Engineer: One aspartate stands out in this site, because the starting antibody places both an arginine and a glutamate beside it. It belongs to a SWIM-type domain-containing protein from Physalacriaceae.

The target sequence is: MPLSILQLADAIIDSVEPTGVTDDALHRLQAVFPDSLILAALDIIDRENVIKYETISGHVHYEVAGSTGTHTVNIGLSLGPASSFCSCPAYIYSVLLYKTHLMCKHVLAVRLAERIRVCNRRAMGQEELAVTLQHRYTNVS

The starting Fv is: VH: QVQLVQSGAEVKKPGSSVKVSCKASGYAFKFATYSWVRQAPGQGLEWIGGIRAYSGKTNYNAKFQGRVTITVDKSTTTAYMELSSLRSEDTAVYFCARDGIYRLPQAFEVWGQGTTVTVSS VL: DIQMTQSPSSLSASVGDRVTITCKASQSISNYLAWYQQKPGKAPKFLIYAASTRASGVPDRFSGSGSGTDFTLTISSLQPEDFATYFCQQYYSAPLTFGQGTKLEIK

Predicted starting complex, target first:
């Protein structure tokens, strides 16, 4: 059974230990991802921009905060042909349409942040989060 | 695989500055943190500070704050440490060292050969 | 700042001896401890990390143990090339700090 390059990439990401990205892990990541993508993903993590939302029902999704807005990321989609999704233009154009990339920087950042256990967790429900954000944003000019 | 090659020995007068270079080989330069550690004659090892090569973010030992500047040049894969207002007690061998890539607590896996800096009149 | 205290400061031993060197941290550092070997005029050489994991290419005679505040480096059968100074180093938090060193002399 031939392994797809995406299956190889998934295995490489899943081999990352919780303690961090070692030289060996970086070398394996470089076999399937360009340096610019890996650096962009690590920069997202270093800025603490990976936010994990867990609902009362146990559903998980991620938001990746950036300077121009946030992007919704889903990983581990067990019932579809795609195992991950991002709302960003690079996912739509480079991953889905032109197939020049295996994943966008946001998906890679979420995947790596989960492996090394550095997501900013939001334990609040969606209603609690919406109320909190509404309050903060109505007080900002 | 990774090697760190440092610039040559320096003799300096008190009050001057020294800038030591650390050329890195290998594929990981822009992903790693580079630190500087010194050893005065007959003494132990003292951490000066470090820099994350990708972001340029620095962390300095408070003992050296105000006198030390650590920088990187990504195009030449070289880290630099500049120490100003030199005194005789700054006479030491200065090492660069590389740690892990991301979020590992930092053990120094690879070391440069050292640069002797002598501060004397 | 986390102070690292090594003992003994120096030690003489013969080829074939079992040698132990201890390192004590002023507060818990979990297992974030490394050991280095340094020969005169040379850079430190990475030996042990995570208190007990040997670095690549380090002979089996070197072993580390401990957690929290008390750590030990053991050389099970001393060889002539093991004559050196040994340093422990905590990497739990900045500033990163080293023990003062243990000089191992071979009779």
């Amino acid at each position: 059974m031939p392994l797809s390059i995406l299956q190889l990439a998934d295995a490489i990401i899943d081999s990352v230990e919780p303690t961090g990205v070692t030289d060996d892990a970086l070398h394996r990541l470089q076999a399937v991802f360009p340096d610019s993508l890996i650096l962009a993903a690590l920069d997202i993590i270093d800025r603490e921009n990976v936010i994990k939302y867990e609902t009362i029902s146990g559903h998980v999704h991620y938001e990746v905060a950036g300077s121009t807005g946030t992007h919704t990321v889903n990983i581990g989609l067990s019932l579809g042909p795609a195992s991950s999704f991002c709302s960003c233009p690079a996912y739509i154009y480079s991953v889905l349409l032109y197939k020049t990339h295996l994943m966008c920087k946001h998906v890679l950042a979420v995947r790596l942040a989960e492996r090394i256990r550095v997501c900013n967790r939001r334990a609040m429900g969606q209603e609690e989060l919406a109320v909190t954000l509404q309050h903060r944003y109505t007080n900002v000019s | 695989q990774v090697q760190l090659v440092q610039s040559g020995a320096e003799v300096k007068k008190p009050g001057s500055s020294v800038k030591v270079s650390c050329k890195a080989s290998g594929y990981a330069f822009k992903f790693a943190t580079y630190s500087w550690v010194r050893q005065a004659p007959g003494q132990g090892l003292e951490w000066i500070g470090g820099i994350r090569a990708y972001s340029g973010k620095t962390n300095y030992n408070a003992k050296f704050q105000g006198r030390v500047t650590i920088t990187v040049d990504k195009s030449t894969t070289t880290a630099y440490m500049e120490l100003s207002s030199l005194r005789s007690e700054d006479t030491a061998v200065y090492f660069c060292a590389r740690d892990g890539i991301y979020r590992l607590p930092q053990a120094f896996e690879v070391w440069g050969q050292g640069t002797t800096v002598t501060v004397s009149s | 700042d986390i102070q690292m205290t090594q003992s003994p400061s120096s030690l003489s031993a013969s080829v074939g001896d079992r040698v132990t060197i201890t390192c004590k941290a002023s507060q818990s550092i979990s297992n974030y401890l490394a050991w280095y070997q340094q020969k005169p005029g040379k850079a430190p050489k990475f030996l042990i990390y995570a208190a007990s994991t040997r670095a690549s290419g380090v002979p089996d005679r070197f072993s580390g143990s401990g957690s929290g505040t008390d750590f030990t480096l053991t050389i099970s059968s001393l060889q002539p090339e093991d004559f050196a100074t040994y340093f422990c180093q905590q990497y739990y938090s900045a500033p990163l700090t080293f023990g003062q060193g243990t000089k191992l002399e071979i009779k």

Analyst: That is target Asp23, salt-bridged to HC Arg98 and close to HC Glu109. HC and LC mean the antibody's heavy and light chains, each numbered sequentially. Nearby, HC Phe31 covers a largely hydrophobic helical patch, and HC Arg52 pairs with target Asp46. Every structure and effect here comes from a computed prediction of the interface, not from measurement.

Engineer: What do HC K30R and Y54L do together?

Analyst: Predicted affinity decreases. In the starting design, HC Lys30 in CDR-H1 forms a salt bridge with target Asp35, while HC Tyr54 in CDR-H2 lies against target Leu39 and Asp43. The variant cannot be placed reliably, so its contacts are unknown, and neither substitution can be blamed alone.

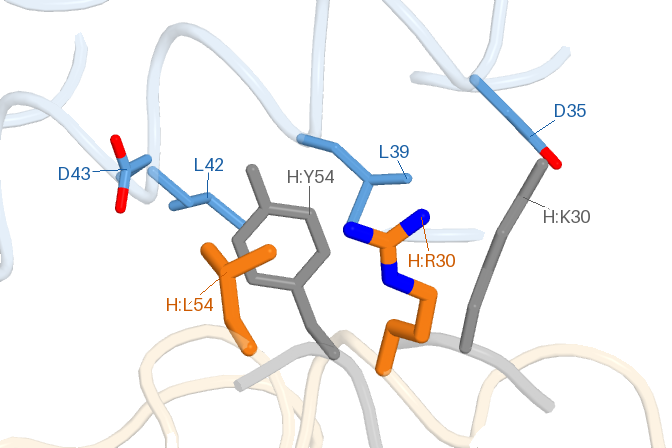
HC K30R and Y54L near target Asp35, Leu39, Leu42 and Asp43, with old side chains gray, new ones orange and target residues blue. The close-ups each come from a single predicted structure, whose polar contacts are dashed; the text counts only contacts that most of the models share.

Engineer: What about HC A28G with L104E?

Analyst: That is a poorer predicted binder than the start. HC Ala28 only grazes target Leu26, while HC Leu104 in CDR-H3 rests on target Thr19 and Gly20, with a backbone hydrogen bond to the former. Glycine may loosen its loop, or glutamate may resist burial, but there is no dependable pose to judge from.

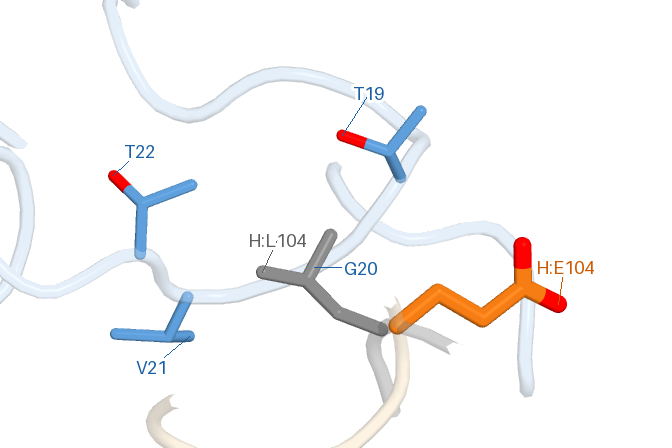
HC L104E beside target Thr19, Gly20, Val21 and Thr22.

Engineer: And HC A32Y?

Analyst: Predicted affinity increases, making this the current lead. HC Ala32 in CDR-H1 has no consistent contact, whereas tyrosine reaches target Asp23, packing against it and forming a hydrogen bond. The pose moves, and hydrogen bonds from HC Tyr27 and Ile101 to the target backbone disappear. The new side-chain contact apparently outweighs those losses.

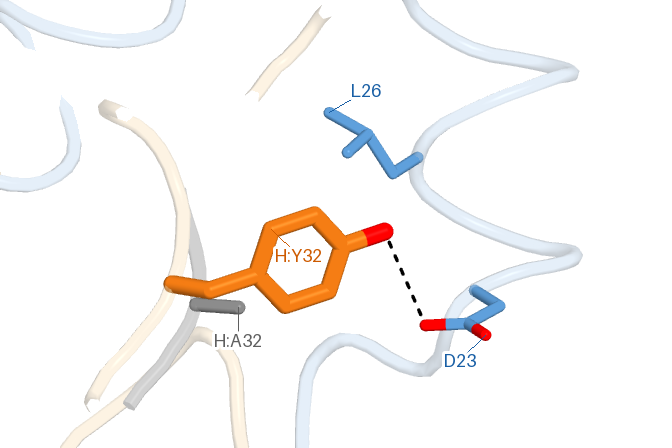
HC A32Y with target Asp23 and Leu26.

Engineer: How does HC F31I with R103I compare?

Analyst: It is expected to be a much weaker binder, and no reliable pose emerges. In the current lead, HC Phe31 nestles among target Leu26, Asp35, Ile38, Leu39 and Leu42, while HC Arg103 has no stable partner. Isoleucine may fill that patch less well than the broad ring, though the paired substitution leaves this unproven.

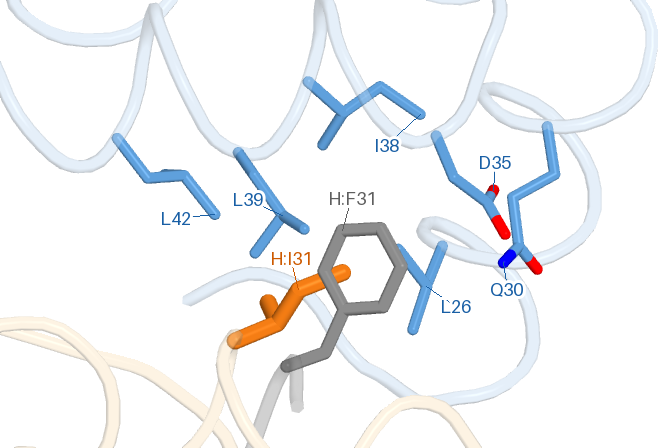
HC F31I among target Leu26, Asp35, Ile38, Leu39 and Leu42.

Engineer: What happens with HC R98Y?

Analyst: Predicted affinity decreases sharply. HC Arg98, at the base of CDR-H3, supplies the salt bridge to target Asp23, which neutral tyrosine cannot make. The variant's placement is uncertain, but this single substitution shows that the prediction depends on the arginine, probably through its charge.

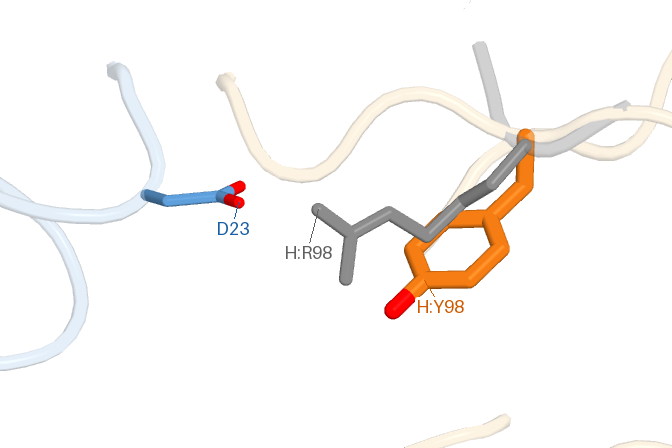
HC R98Y by target Asp23, with the variant superimposed on the earlier pose.

Engineer: And HC Y32R?

Analyst: It is a poorer predicted binder. HC Arg32 forms a salt bridge with target Asp23 and a hydrogen bond to the backbone of target Val21. However, the antibody repositions, and HC Ile101 loses its packing on target Val21 and Leu26. Tyrosine seems to engage the aspartate while better preserving the surrounding fit.

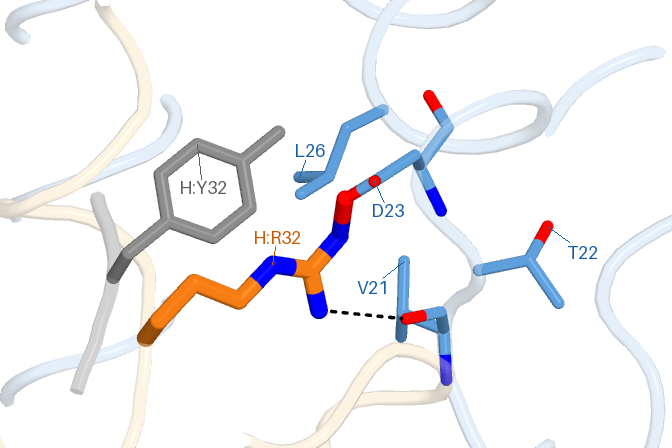
HC Y32R with target Val21, Thr22, Asp23 and Leu26.

Engineer: What does HC Y27V do?

Analyst: Predicted affinity decreases. In the current lead, HC Tyr27 in CDR-H1 merely brushes target Gln30, and valine makes similarly faint contact with target His27. These contacts do not explain the loss.

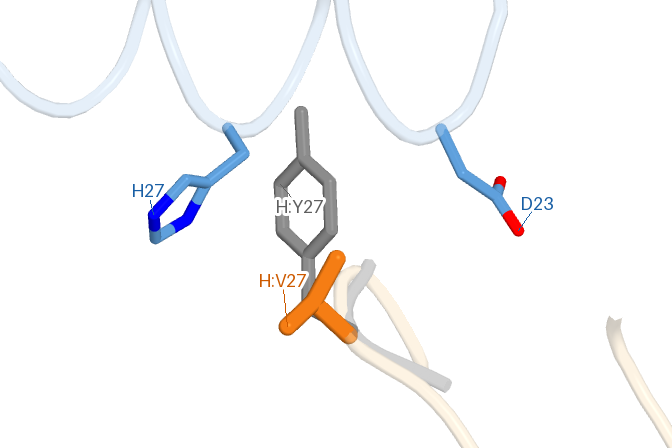
HC Y27V near target Asp23 and His27, with the old binder overlaid on the new pose.

Engineer: How about HC F31Y with Y32N?

Analyst: That is a far poorer predicted binder, with no trustworthy pose. Tyrosine at HC position 31 would bring a hydroxyl toward the leucine-rich patch, and asparagine may be too short to reproduce the hydrogen bond from HC Tyr32 to target Asp23. Either or both could be responsible.

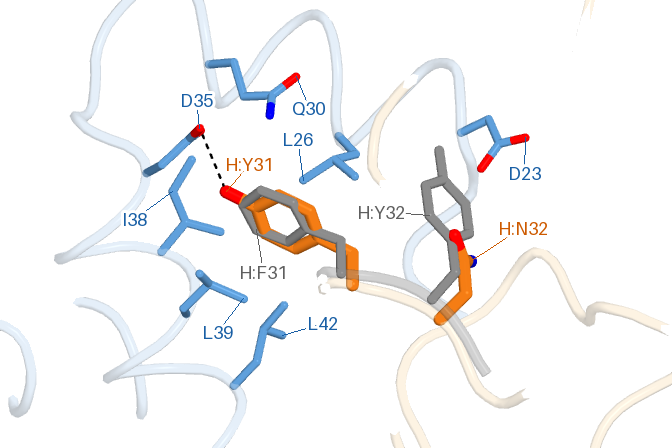
HC F31Y and Y32N with target residues including Asp23, Leu26, Leu39 and Leu42.

Engineer: What follows from HC I101Y and Y102F?

Analyst: The variant is expected to be a weaker binder. In CDR-H3, HC Ile101 sits against target Val21, Thr22 and Leu26, while HC Tyr102 spans target Val21, Leu42, Ile45, Asp46, Ile116 and Val118. In the altered pose, HC Tyr101 only skims target Asp46, and HC Phe102 keeps just target Ile116. Lost hydrophobic packing is the likely cost.

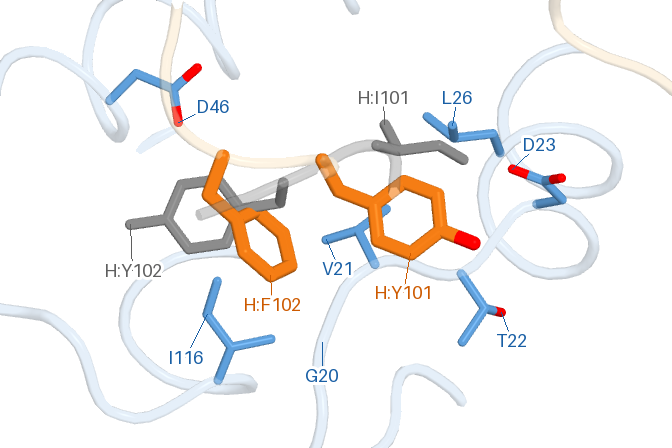
HC I101Y and Y102F with target residues including Val21, Leu26, Asp46 and Ile116.

Engineer: And HC K57R with Y102L?

Analyst: This is a better predicted binder and becomes the current lead, retaining HC Tyr32. HC Lys57 in CDR-H2 hardly reaches target Asp46, but arginine forms a salt bridge with it and lies against target Arg47 despite their like charges. HC Leu102 covers less than tyrosine but keeps target Val21, Leu42 and Ile116. The bridge may drive the gain, although neither substitution is tested alone.

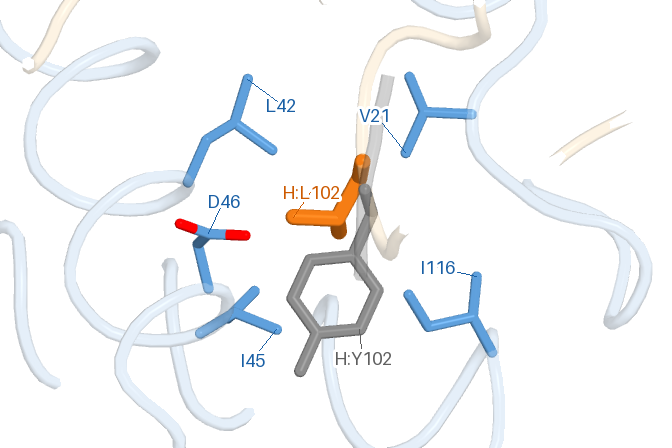
HC Y102L among target Val21, Leu42, Ile45, Asp46 and Ile116, with the old binder overlaid on the new pose.

Engineer: What about HC R98N with LC Y32F?

Analyst: Predicted affinity decreases greatly. HC Asn98 loses the salt bridge to target Asp23, and the pose changes. LC position 32, in CDR-L1, makes no lasting target contact with either ring. Given the result for HC R98Y, the missing arginine is the likelier cause.

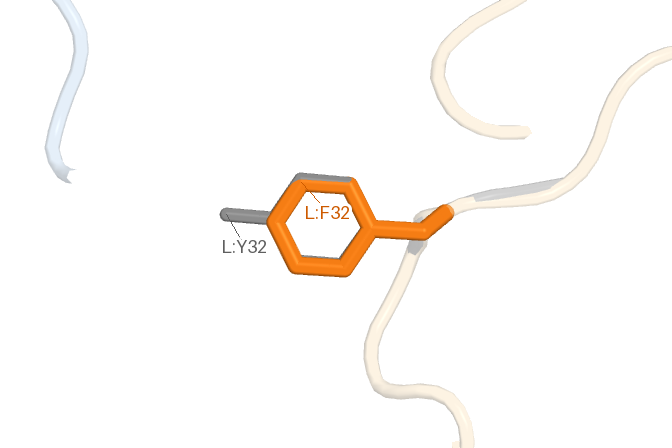
LC Y32F, with the old binder overlaid on the new pose and no target residue near enough to draw.

Engineer: How do HC K30D and L104N fare?

Analyst: The variant is expected to be a stronger binder, so both join the current lead. HC Asp30 touches target Leu39 just as lysine does, and neither leucine nor asparagine at HC position 104 holds a steady contact here. Elsewhere, HC Leu102 gains packing on target Asp46, and HC Gln106 on target Thr22. The benefit may be indirect, since the substituted residues' own contacts do not explain it.

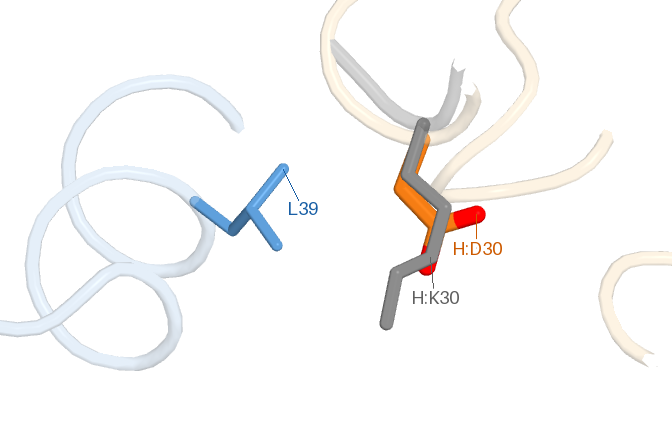
HC K30D beside target Leu39.

Engineer: What do HC Y54R and R98W give?

Analyst: They give a much poorer predicted binder. HC Arg54 forms salt bridges with target Asp43 and Asp46, but sits near target Arg47 and gives up tyrosine's contact with target Leu39. HC Trp98 touches target Asp23 without pairing with its charge. The pose also moves HC Phe31 off target Leu26 and Asp35. The new bridges apparently cannot compensate.

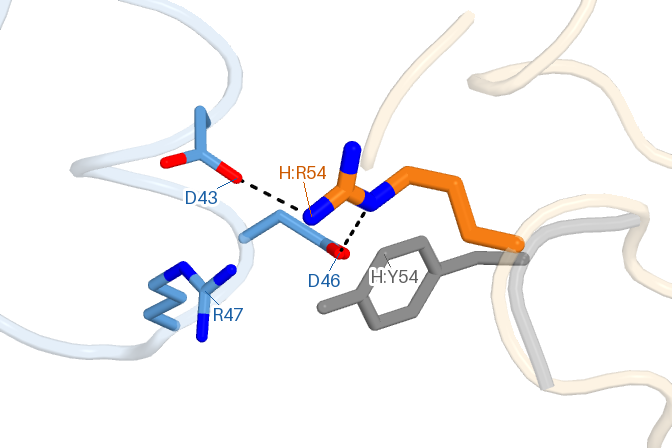
HC Y54R near target Asp43, Asp46 and Arg47, with the old binder overlaid on the new pose.

Engineer: And HC Y54I with R103E?

Analyst: Predicted affinity decreases. HC Ile54 keeps target Asp43 but trades target Leu39 for Leu42, and HC Glu103 loses arginine's glancing contacts. Although HC Ser55 gains a hydrogen bond to target Asp46, HC Arg57 loses its bridge there, and HC Leu102 leaves target Ile116. Those secondary losses may account for the result.

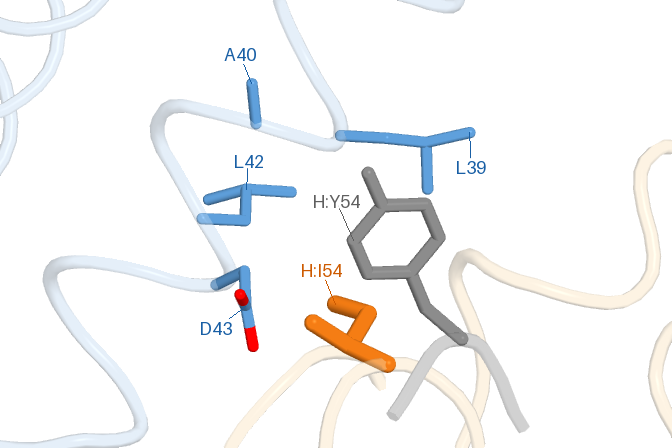
HC Y54I with target Leu39, Ala40, Leu42 and Asp43.

Engineer: What happens with HC Y54F and S55Y?

Analyst: The variant is expected to be a far weaker binder. HC Phe54 keeps target Leu39 but loses target Asp43, which HC Tyr55 now covers where serine scarcely reaches. HC Leu102 also comes away from target Asp46 and Ile116. Extra bulk may disturb the fit, but the contacts do not clearly explain so large a drop.

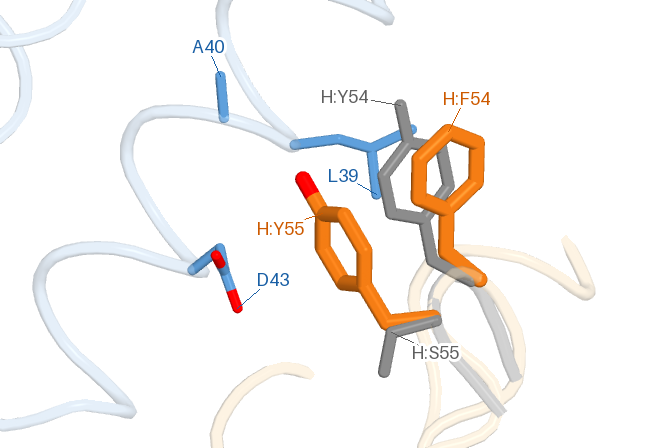
HC Y54F and S55Y near target Leu39, Ala40 and Asp43, with the old binder overlaid on the new pose.

Engineer: Which design comes out best?

Analyst: The current lead, carrying HC K30D, A32Y, K57R, Y102L and L104N. It is a far better predicted binder than the start, with a confidently modelled interface.

Its sequence is: VH: QVQLVQSGAEVKKPGSSVKVSCKASGYAFDFYTYSWVRQAPGQGLEWIGGIRAYSGRTNYNAKFQGRVTITVDKSTTTAYMELSSLRSEDTAVYFCARDGILRNPQAFEVWGQGTTVTVSS VL: DIQMTQSPSSLSASVGDRVTITCKASQSISNYLAWYQQKPGKAPKFLIYAASTRASGVPDRFSGSGSGTDFTLTISSLQPEDFATYFCQQYYSAPLTFGQGTKLEIK

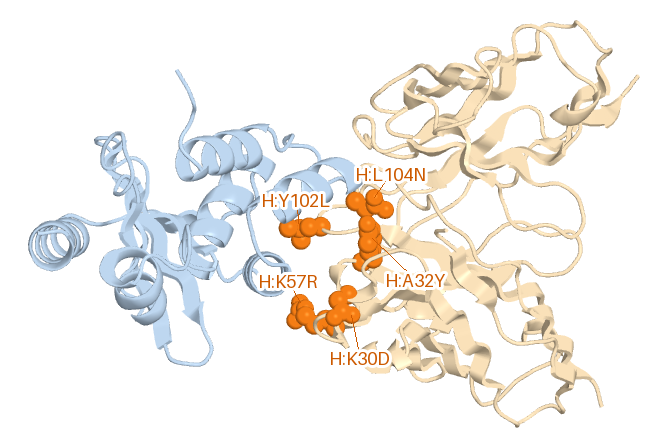
The final complex, with the target pale blue, the binder pale orange and side chains that differ from the start as orange spheres.

Engineer: So what does this target want from a binder?

Analyst: The predictions favor heavy-chain partners for two aspartates, with hydrophobic packing between them. Target Asp23 takes a salt bridge from HC Arg98 and a hydrogen bond from HC Tyr32, while target Asp46 takes HC Arg52 and Arg57. The aromatic HC Phe31 and aliphatic HC Ile101 and Leu102 cover the nonpolar surface around target Leu26, Leu42 and Ile116, and HC Tyr54 spans target Leu39 and Asp43.

They also favor keeping HC Tyr27, and argue against replacing HC Phe31 or Tyr54, though those two are changed only in paired substitutions. Above all, they disfavor giving up HC Arg98, and they do not reward new salt bridges that come with a shifted pose and lost packing on target Leu26.